# Nanobody substitutions against a COQ10 START domain protein

The surface considered here lies on the coenzyme Q-binding protein COQ10, a START domain-containing protein from Gammaproteobacteria. It consists mainly of β-strands and adjoining loop residues, mixing charged side chains with nonpolar patches. Every structure and binding effect described below is predicted by computation, and none is measured.

Target sequence: MKVTRSVLVPYDAEEMFDVVNDVSSYPSFVPGCMDATVLESTPETMRATLMIKRAGVSLTLTTNNRLNRPSSIELGLVDGPFRYLSGQWRFEPLGDDGCRVALNLDFAASSLTALVIESMFGRMADEMVDAFVARAEHLYTDEN

Starting nanobody: EVQLVESGGGLVQAGGSLRLSCVASGITISDNSMAWYRQPPGNERDWVATIRPSGTYYADSVKGRFTVSRDNAKNTLYLQMNSLEPEDTATYYCWDAFDFIWGQGTLVTVSS

Predicted complex (target, then binder):
Amino acid sequence: MKVTRSVLVPYDAEEMFDVVNDVSSYPSFVPGCMDATVLESTPETMRATLMIKRAGVSLTLTTNNRLNRPSSIELGLVDGPFRYLSGQWRFEPLGDDGCRVALNLDFAASSLTALVIESMFGRMADEMVDAFVARAEHLYTDEN
Amino acid sequence: EVQLVESGGGLVQAGGSLRLSCVASGITISDNSMAWYRQPPGNERDWVATIRPSGTYYADSVKGRFTVSRDNAKNTLYLQMNSLEPEDTATYYCWDAFDFIWGQGTLVTVSS
Repeated sequence: MKVTRSVLVPYDAEEMFDVVNDVSSYPSFVPGCMDATVLESTPETMRATLMIKRAGVSLTLTTNNRLNRPSSIELGLVDGPFRYLSGQWRFEPLGDDGCRVALNLDFAASSLTALVIESMFGRMADEMVDAFVARAEHLYTDEN
Repeated sequence: EVQLVESGGGLVQAGGSLRLSCVASGITISDNSMAWYRQPPGNERDWVATIRPSGTYYADSVKGRFTVSRDNAKNTLYLQMNSLEPEDTATYYCWDAFDFIWGQGTLVTVSS
């Protein structure tokens, strides 16, 4: 299954990179993310375990991400209910104050319930782009 | 430095067998997530098999014919390919999910 999503936002590439790479905060704003445990975090690496639960379907996955701040985050699967999972976030500058945020994701579930897991995870991944945009608005334009 | 080097490709008749090797250096592969991919001529790179501490996984097109394994003492990933078909013709790559490293690839040609 492939997920391709792209949006234009009024936040620069560094701001959007930092929102997407703030994995420990995901349970507070990413729909379906119940827990996020950071295993390793360096300027070049983000390794984390996510627990995702949605519509009666749950999964746990561990990813290892290669970071090229502010331009890209590459996704690799360490473990989870997938035969494979790979992908990339890209943050392409648009002028001084904005960027294009793009997600490309390719995966296949490993169980007899593969269609259910793929449908749930595919919808969540698509919705994550909207969640990050909303999070950026909260962080960078919230006046409370 | 992390490096992956594939070998064992070549020309083989349909129905034959071939064993690919991927020798890793700069990392210990025993706890890693490793995979084999292949790129048929004129096509995109396709996933073939994965090995993780939790188990092994295969693309439907190779299941029952291919076996992924590793020898931790030799720091080497293997792909045993049996009952080869012309559709298996591709350049085969090993992949390391921890360091995002590809090997250089080894060409497998299956003649009918």

Residues are numbered sequentially along each chain, without an antibody numbering scheme. All substitutions are in the binder. Each design is built on, and compared with, the template, meaning the best design up to that point.

## Design 1: T50→G

T50 lies in CDR2. Its initial contacts are unknown, because the starting nanobody cannot be placed reliably on the target. Once T50→G is adopted, the binder is predicted to bind more tightly, and this design becomes the template.

G50 makes no persistent target contact, so contacts do not explain the gain. Removing the side chain may give neighboring residues room to settle.

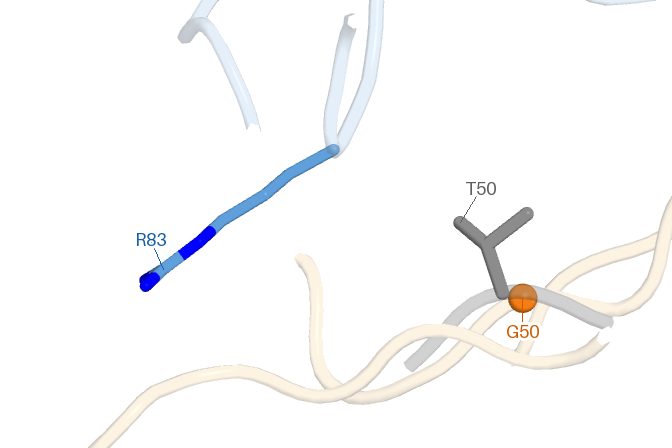
T50→G near target R83, with the old side chain in gray, the new residue in orange and target residues in blue. These views use one predicted model apiece and draw its polar contacts as dashes; some don't hold up in repeat predictions, and the text doesn't count them.

## Design 2: Y57→R/F98→Y

In CDR2, Y57 rests against target S110. In CDR3, F98 lies against target R47 and V78, and its backbone hydrogen-bonds to target N64. When Y57→R/F98→Y is modeled, the complex is stabilized, and both substitutions are carried forward.

Y98 keeps the phenylalanine's contacts, as suits a ring that only gains a hydroxyl. R57 merely grazes target D79, G80 and S110, while binder S33 shifts its hydrogen bond from the backbone of target L77 to that of V78. Neither substitution can be credited separately.

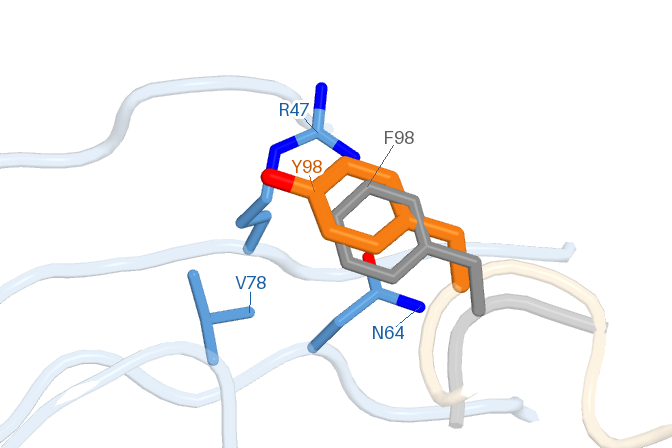
F98→Y with target R47, N64 and V78.

## Design 3: N32→H/R52→M

N32, in CDR1, has no lasting target contact. R52, in CDR2, lies against target D79 and hydrogen-bonds to the backbone of F82 and R83. The modeled complex suggests that N32→H/R52→M tightens binding, and the pair enters the template.

H32 also stays out of contact, while M52 nestles against target L77 and D79. Binder R57 now hydrogen-bonds to the backbone of target G80 and leans on R83. Binder S33 returns to target L77, and the contacts of binder P53 with V78 and binder A97 with N64 are lost. An uncharged methionine may let R57 approach the loop, although the substitutions are not tested apart.

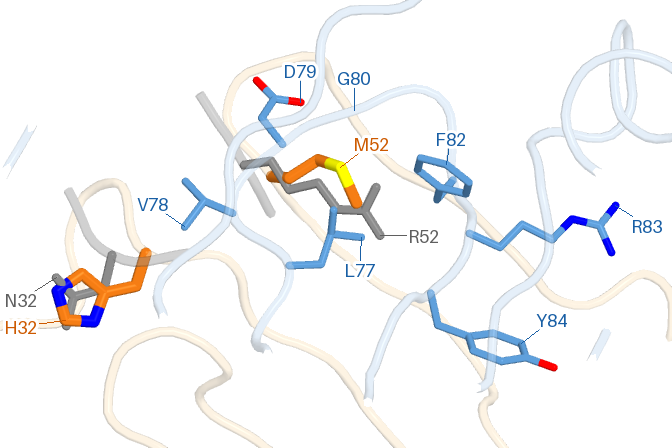
N32→H/R52→M with target L77, D79, F82 and R83 among the surrounding residues.

## Design 4: A97→Y

A97, in CDR3, only brushes target N64, G76 and L77. With A97→Y adopted, the binder is expected to hold the target more tightly, and the substitution is kept.

Y97 lies against target G76 and L77. Glycine leaves the strand's surface open, so a flat ring can plausibly cover an area that alanine cannot reach. Binder Y98 also gains packing against target N64, the backbone of binder D99 hydrogen-bonds to target R66, and binder S33 switches back to V78.

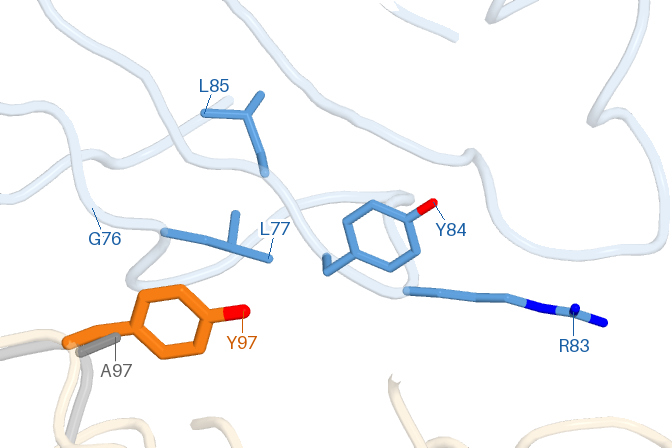
A97→Y with target G76, L77 and Y84 among the surrounding residues.

## Design 5: P53→K

P53, in CDR2, sits against target D79. When P53→K is modeled, the complex is destabilized, so the template keeps proline.

Despite its opposite charge, K53 makes only glancing contact with D79. Binder Y98 loses its packing against target N64, and the S33 hydrogen bond moves to target L77. In this template, the compact ring appears to fit better than a flexible chain.

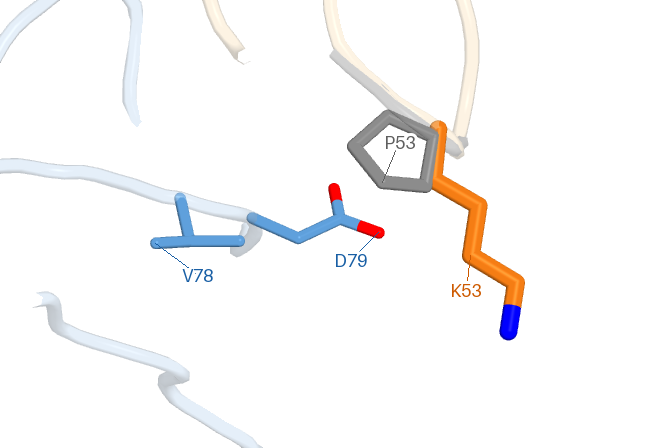
P53→K with target V78 and D79.

## Design 6: S54→R

S54, in CDR2, hydrogen-bonds to target D79 through both backbone and side chain. Modeling suggests that S54→R greatly loosens binding, and it is discarded.

The variant has no dependable placement, so its contacts cannot be read. A small hydroxyl probably meets the aspartate at close range in a way that the much longer arginine cannot, whatever its charge.

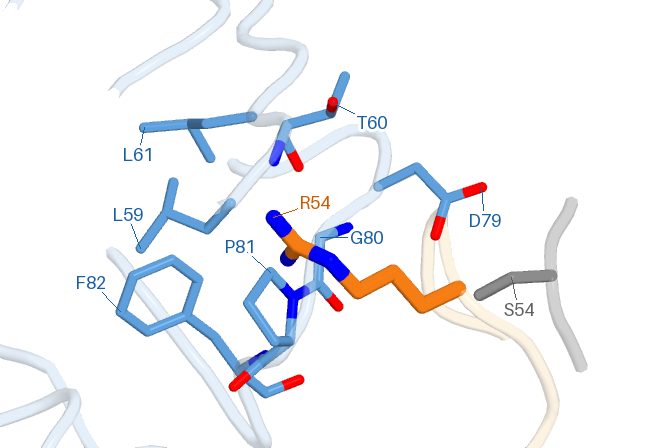
S54→R laid onto the template's pose, with target D79, G80, P81 and F82 among the residues drawn.

## Design 7: R57→Y/Y97→A

R57 hydrogen-bonds to target S110 and to the backbone of G80 and F82, while Y97 covers target G76 and L77. Once R57→Y/Y97→A is adopted, the binder is predicted to bind much more loosely. The template is unchanged.

Y57 rests on target R83 and S110 without the arginine's hydrogen bonds, and A97 scarcely reaches target N64, G76 and L77. Binder M52 gains contact with target V78, but this seems not to offset the polar and packing losses, whose shares are unresolved.

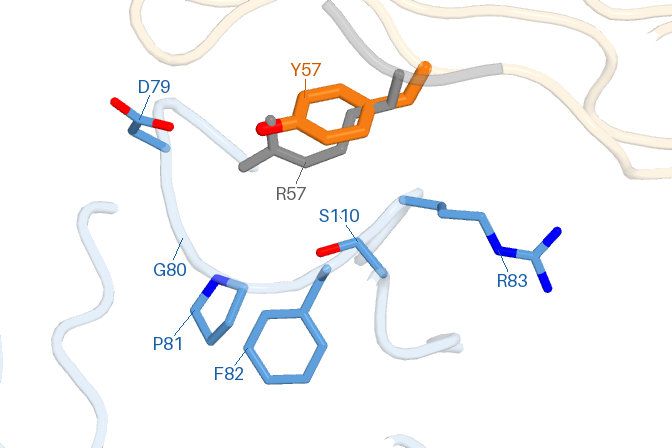
R57→Y with target G80, F82, R83 and S110 among the surrounding residues.

## Design 8: Y98→E/D99→G

Y98 contacts target R47, N64 and V78, and the backbones of Y98 and D99 hydrogen-bond to target N64 and R66, respectively. When Y98→E/D99→G is modeled, the complex is strongly destabilized, and neither substitution is retained.

No reliable binding mode emerges. Glutamate gives up the aromatic surface, and glycine may make this stretch of CDR3 too mobile to hold its backbone bonds. Either could be responsible.

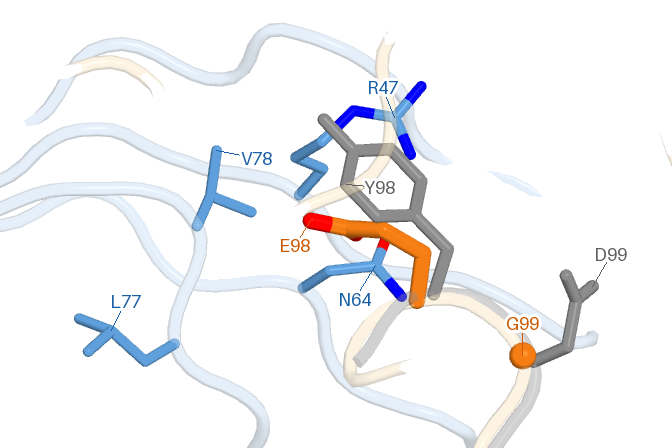
Y98→E/D99→G laid onto the template's pose, with target R47, N64, L77 and V78.

## Design 9: G50→T/M52→R

G50 has no persistent target contact, and M52 lies against target D79. The model suggests that G50→T/M52→R loosens binding considerably, so the template stands.

The binder's position becomes uncertain, as it is for the starting nanobody, which also pairs T50 with R52. Since R52 is accommodated alongside G50 in designs 1 and 2, the combination may crowd CDR2.

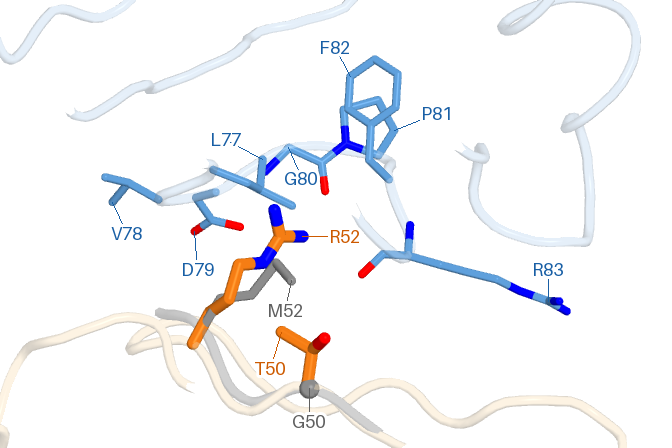
G50→T/M52→R laid onto the template's pose, with target L77, D79, F82 and R83 among the residues drawn.

## Design 10: R57→L/Y97→M

R57 supplies hydrogen bonds to target G80, F82 and S110, and Y97 sits over target G76 and L77. With R57→L/Y97→M adopted, the binder is expected to bind far more weakly, and the pair is dropped.

The complex cannot be modeled with confidence. Leucine has no side-chain hydrogen-bond donors and methionine lacks a flat ring, so both positions may contribute.

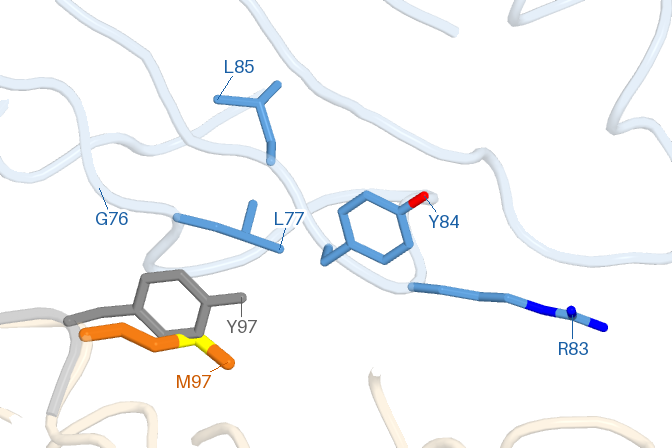
Y97→M laid onto the template's pose, with target G76, L77 and Y84 among the residues drawn.

## Design 11: S33→D/Y97→L

S33, in CDR1, touches target V78 and hydrogen-bonds to its backbone, while Y97 contacts target G76 and L77. When S33→D/Y97→L is modeled, the complex is greatly destabilized, and the template stays as it is.

No trustworthy placement is found. Aspartate cannot normally donate a hydrogen bond and would bring negative charge near target D79, while branched leucine may fit the strand poorly. The two effects cannot be separated.

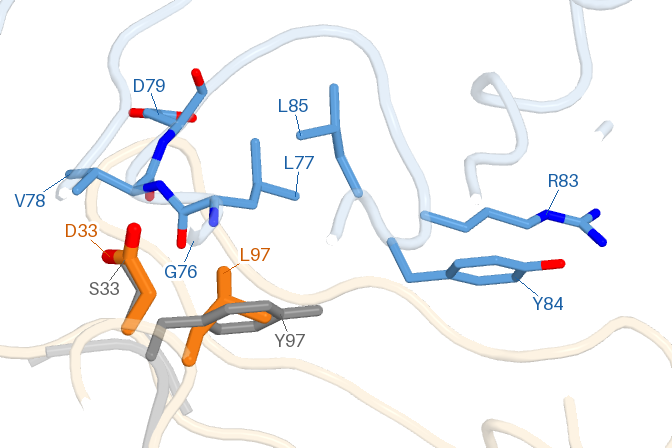
S33→D/Y97→L laid onto the template's pose, with target G76, L77, V78 and D79 among the residues drawn.

## Design 12: G50→T/Y58→W

G50 makes no stable target contact, and Y58, also in CDR2, lightly touches target R83. The modeled complex suggests that G50→T/Y58→W tightens binding, and this design becomes the template.

T50 hydrogen-bonds to the backbone of target R83, while W58 remains at the fringe of that residue. The new bond is a plausible source of the gain, though tryptophan may contribute. Compared with design 9, threonine now has M52 and W58 as neighbors, which suggests that its value depends on context.

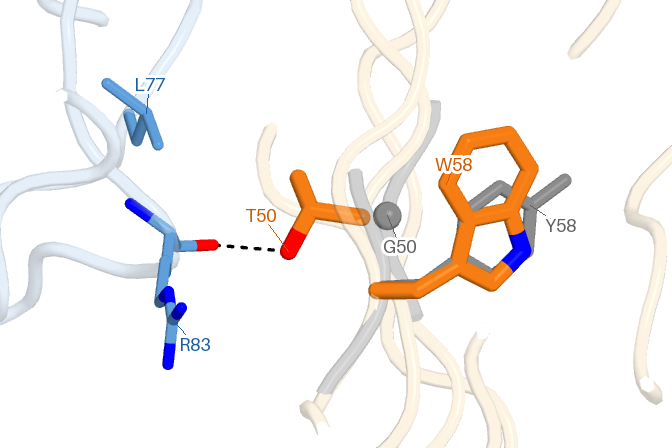
G50→T/Y58→W with target L77 and R83.

## Design 13: P53→K

In the current template, P53 still sits against target D79. Once P53→K is adopted, the binder is predicted to bind about as before, and proline is retained.

K53 again only skims D79, and binder S33 moves its bond from target V78 to L77. This time binder M52 gains contact with V78 and no loss appears at Y98, which may explain the difference from design 5.

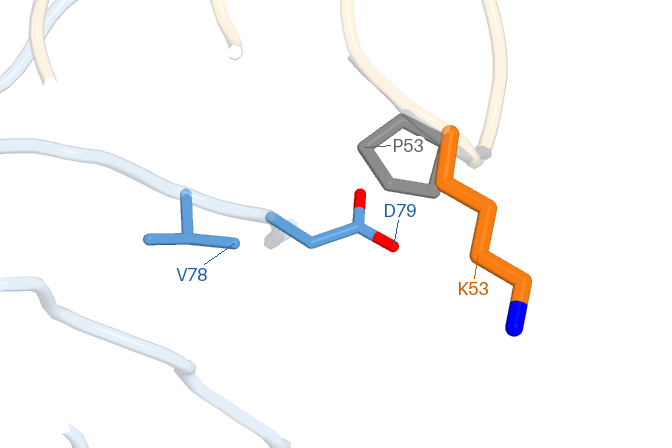
P53→K with target V78 and D79.

## Design 14: R57→Y

R57 lies against target R83 and S110, and hydrogen-bonds to S110 and the backbone of G80. When R57→Y is modeled, the complex is destabilized, so arginine stays.

Y57 preserves the packing but not the hydrogen bonds, while binder S33 gains a bond to the backbone of target L77. This single substitution isolates position 57 and suggests that the arginine's donor groups matter beyond its bulk.

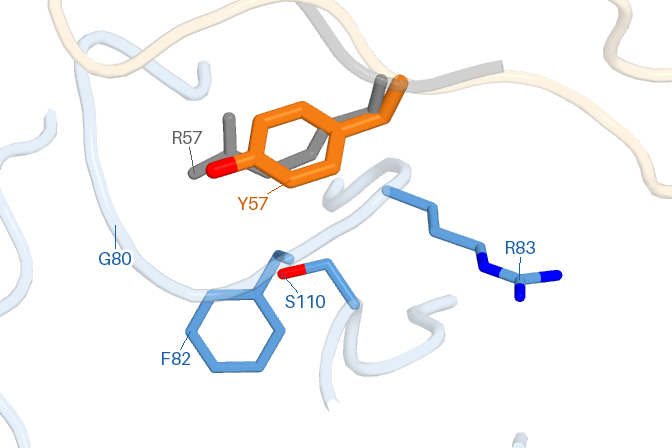
R57→Y with target G80, F82, R83 and S110.

## Design 15: M52→G/Y97→A

M52 rests against target D79, and Y97 against target G76 and L77. Modeling suggests that M52→G/Y97→A loosens binding sharply, and the pair is not kept.

The binder no longer has a well-defined placement. Both substitutions remove packing surface, probably leaving the strand poorly covered, but neither can be blamed alone.

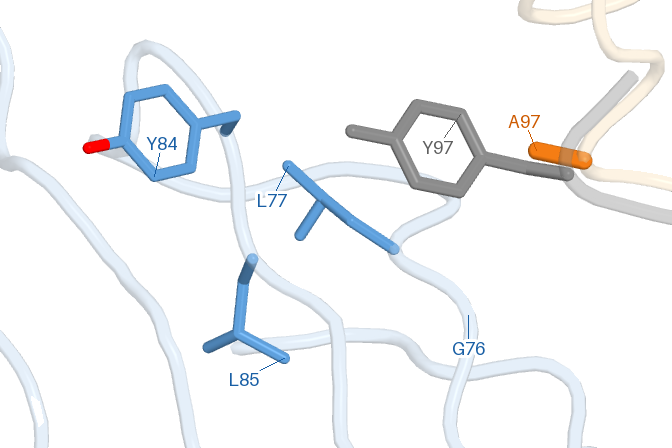
Y97→A with target G76, L77, Y84 and L85.

## The final design

Design 12 is the best overall, with a confidently modeled interface and much stronger predicted binding than the start. It carries N32→H/R52→M/Y57→R/Y58→W/A97→Y/F98→Y, with the original threonine restored at position 50.

Final sequence: EVQLVESGGGLVQAGGSLRLSCVASGITISDHSMAWYRQPPGNERDWVATIMPSGTRWADSVKGRFTVSRDNAKNTLYLQMNSLEPEDTATYYCWDYYDFIWGQGTLVTVSS

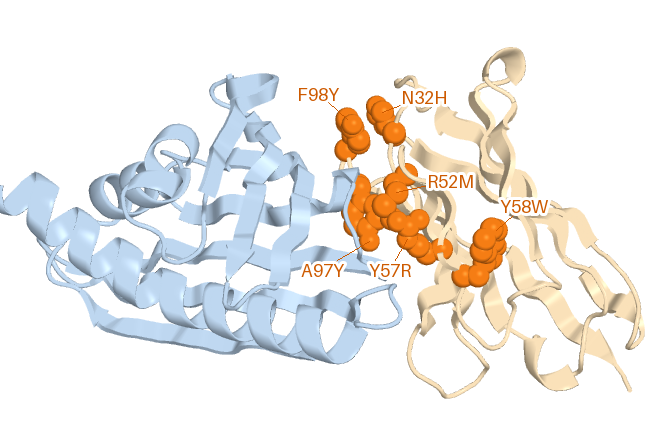
The whole final complex, with the target in pale blue, the binder in pale orange and side chains that differ from the start as orange spheres.

## What the target wants from a binder

Along the strands, the predictions favor aromatic CDR3 residues: Y97 over target G76 and L77, and Y98 against target R47, N64 and V78. Backbone bonds from binder positions 98 and 99 reach target N64 and R66. Binder F100, never varied, covers target N65, R66 and E74 through G76.

From target V78 to R83, the predictions favor well-placed hydrogen-bond partners: small hydroxyls at binder S33, T50 and S54, and arginine at 57, which also reaches target S110. Binder M52 and P53 provide uncharged packing against target D79. In the unvaried framework, W47 contacts target R83 and Y84, and D60 forms a salt bridge with R83.

The predictions disfavor arginine at binder position 54, tyrosine at 57 and the pairing of T50 with R52, while lysine at 53 brings no gain. Every design that removes the ring at 97 or 98 fares far worse, though each also carries another substitution. An opposite charge near target D79 is not enough to improve predicted binding, which appears to depend more on side-chain size and fit.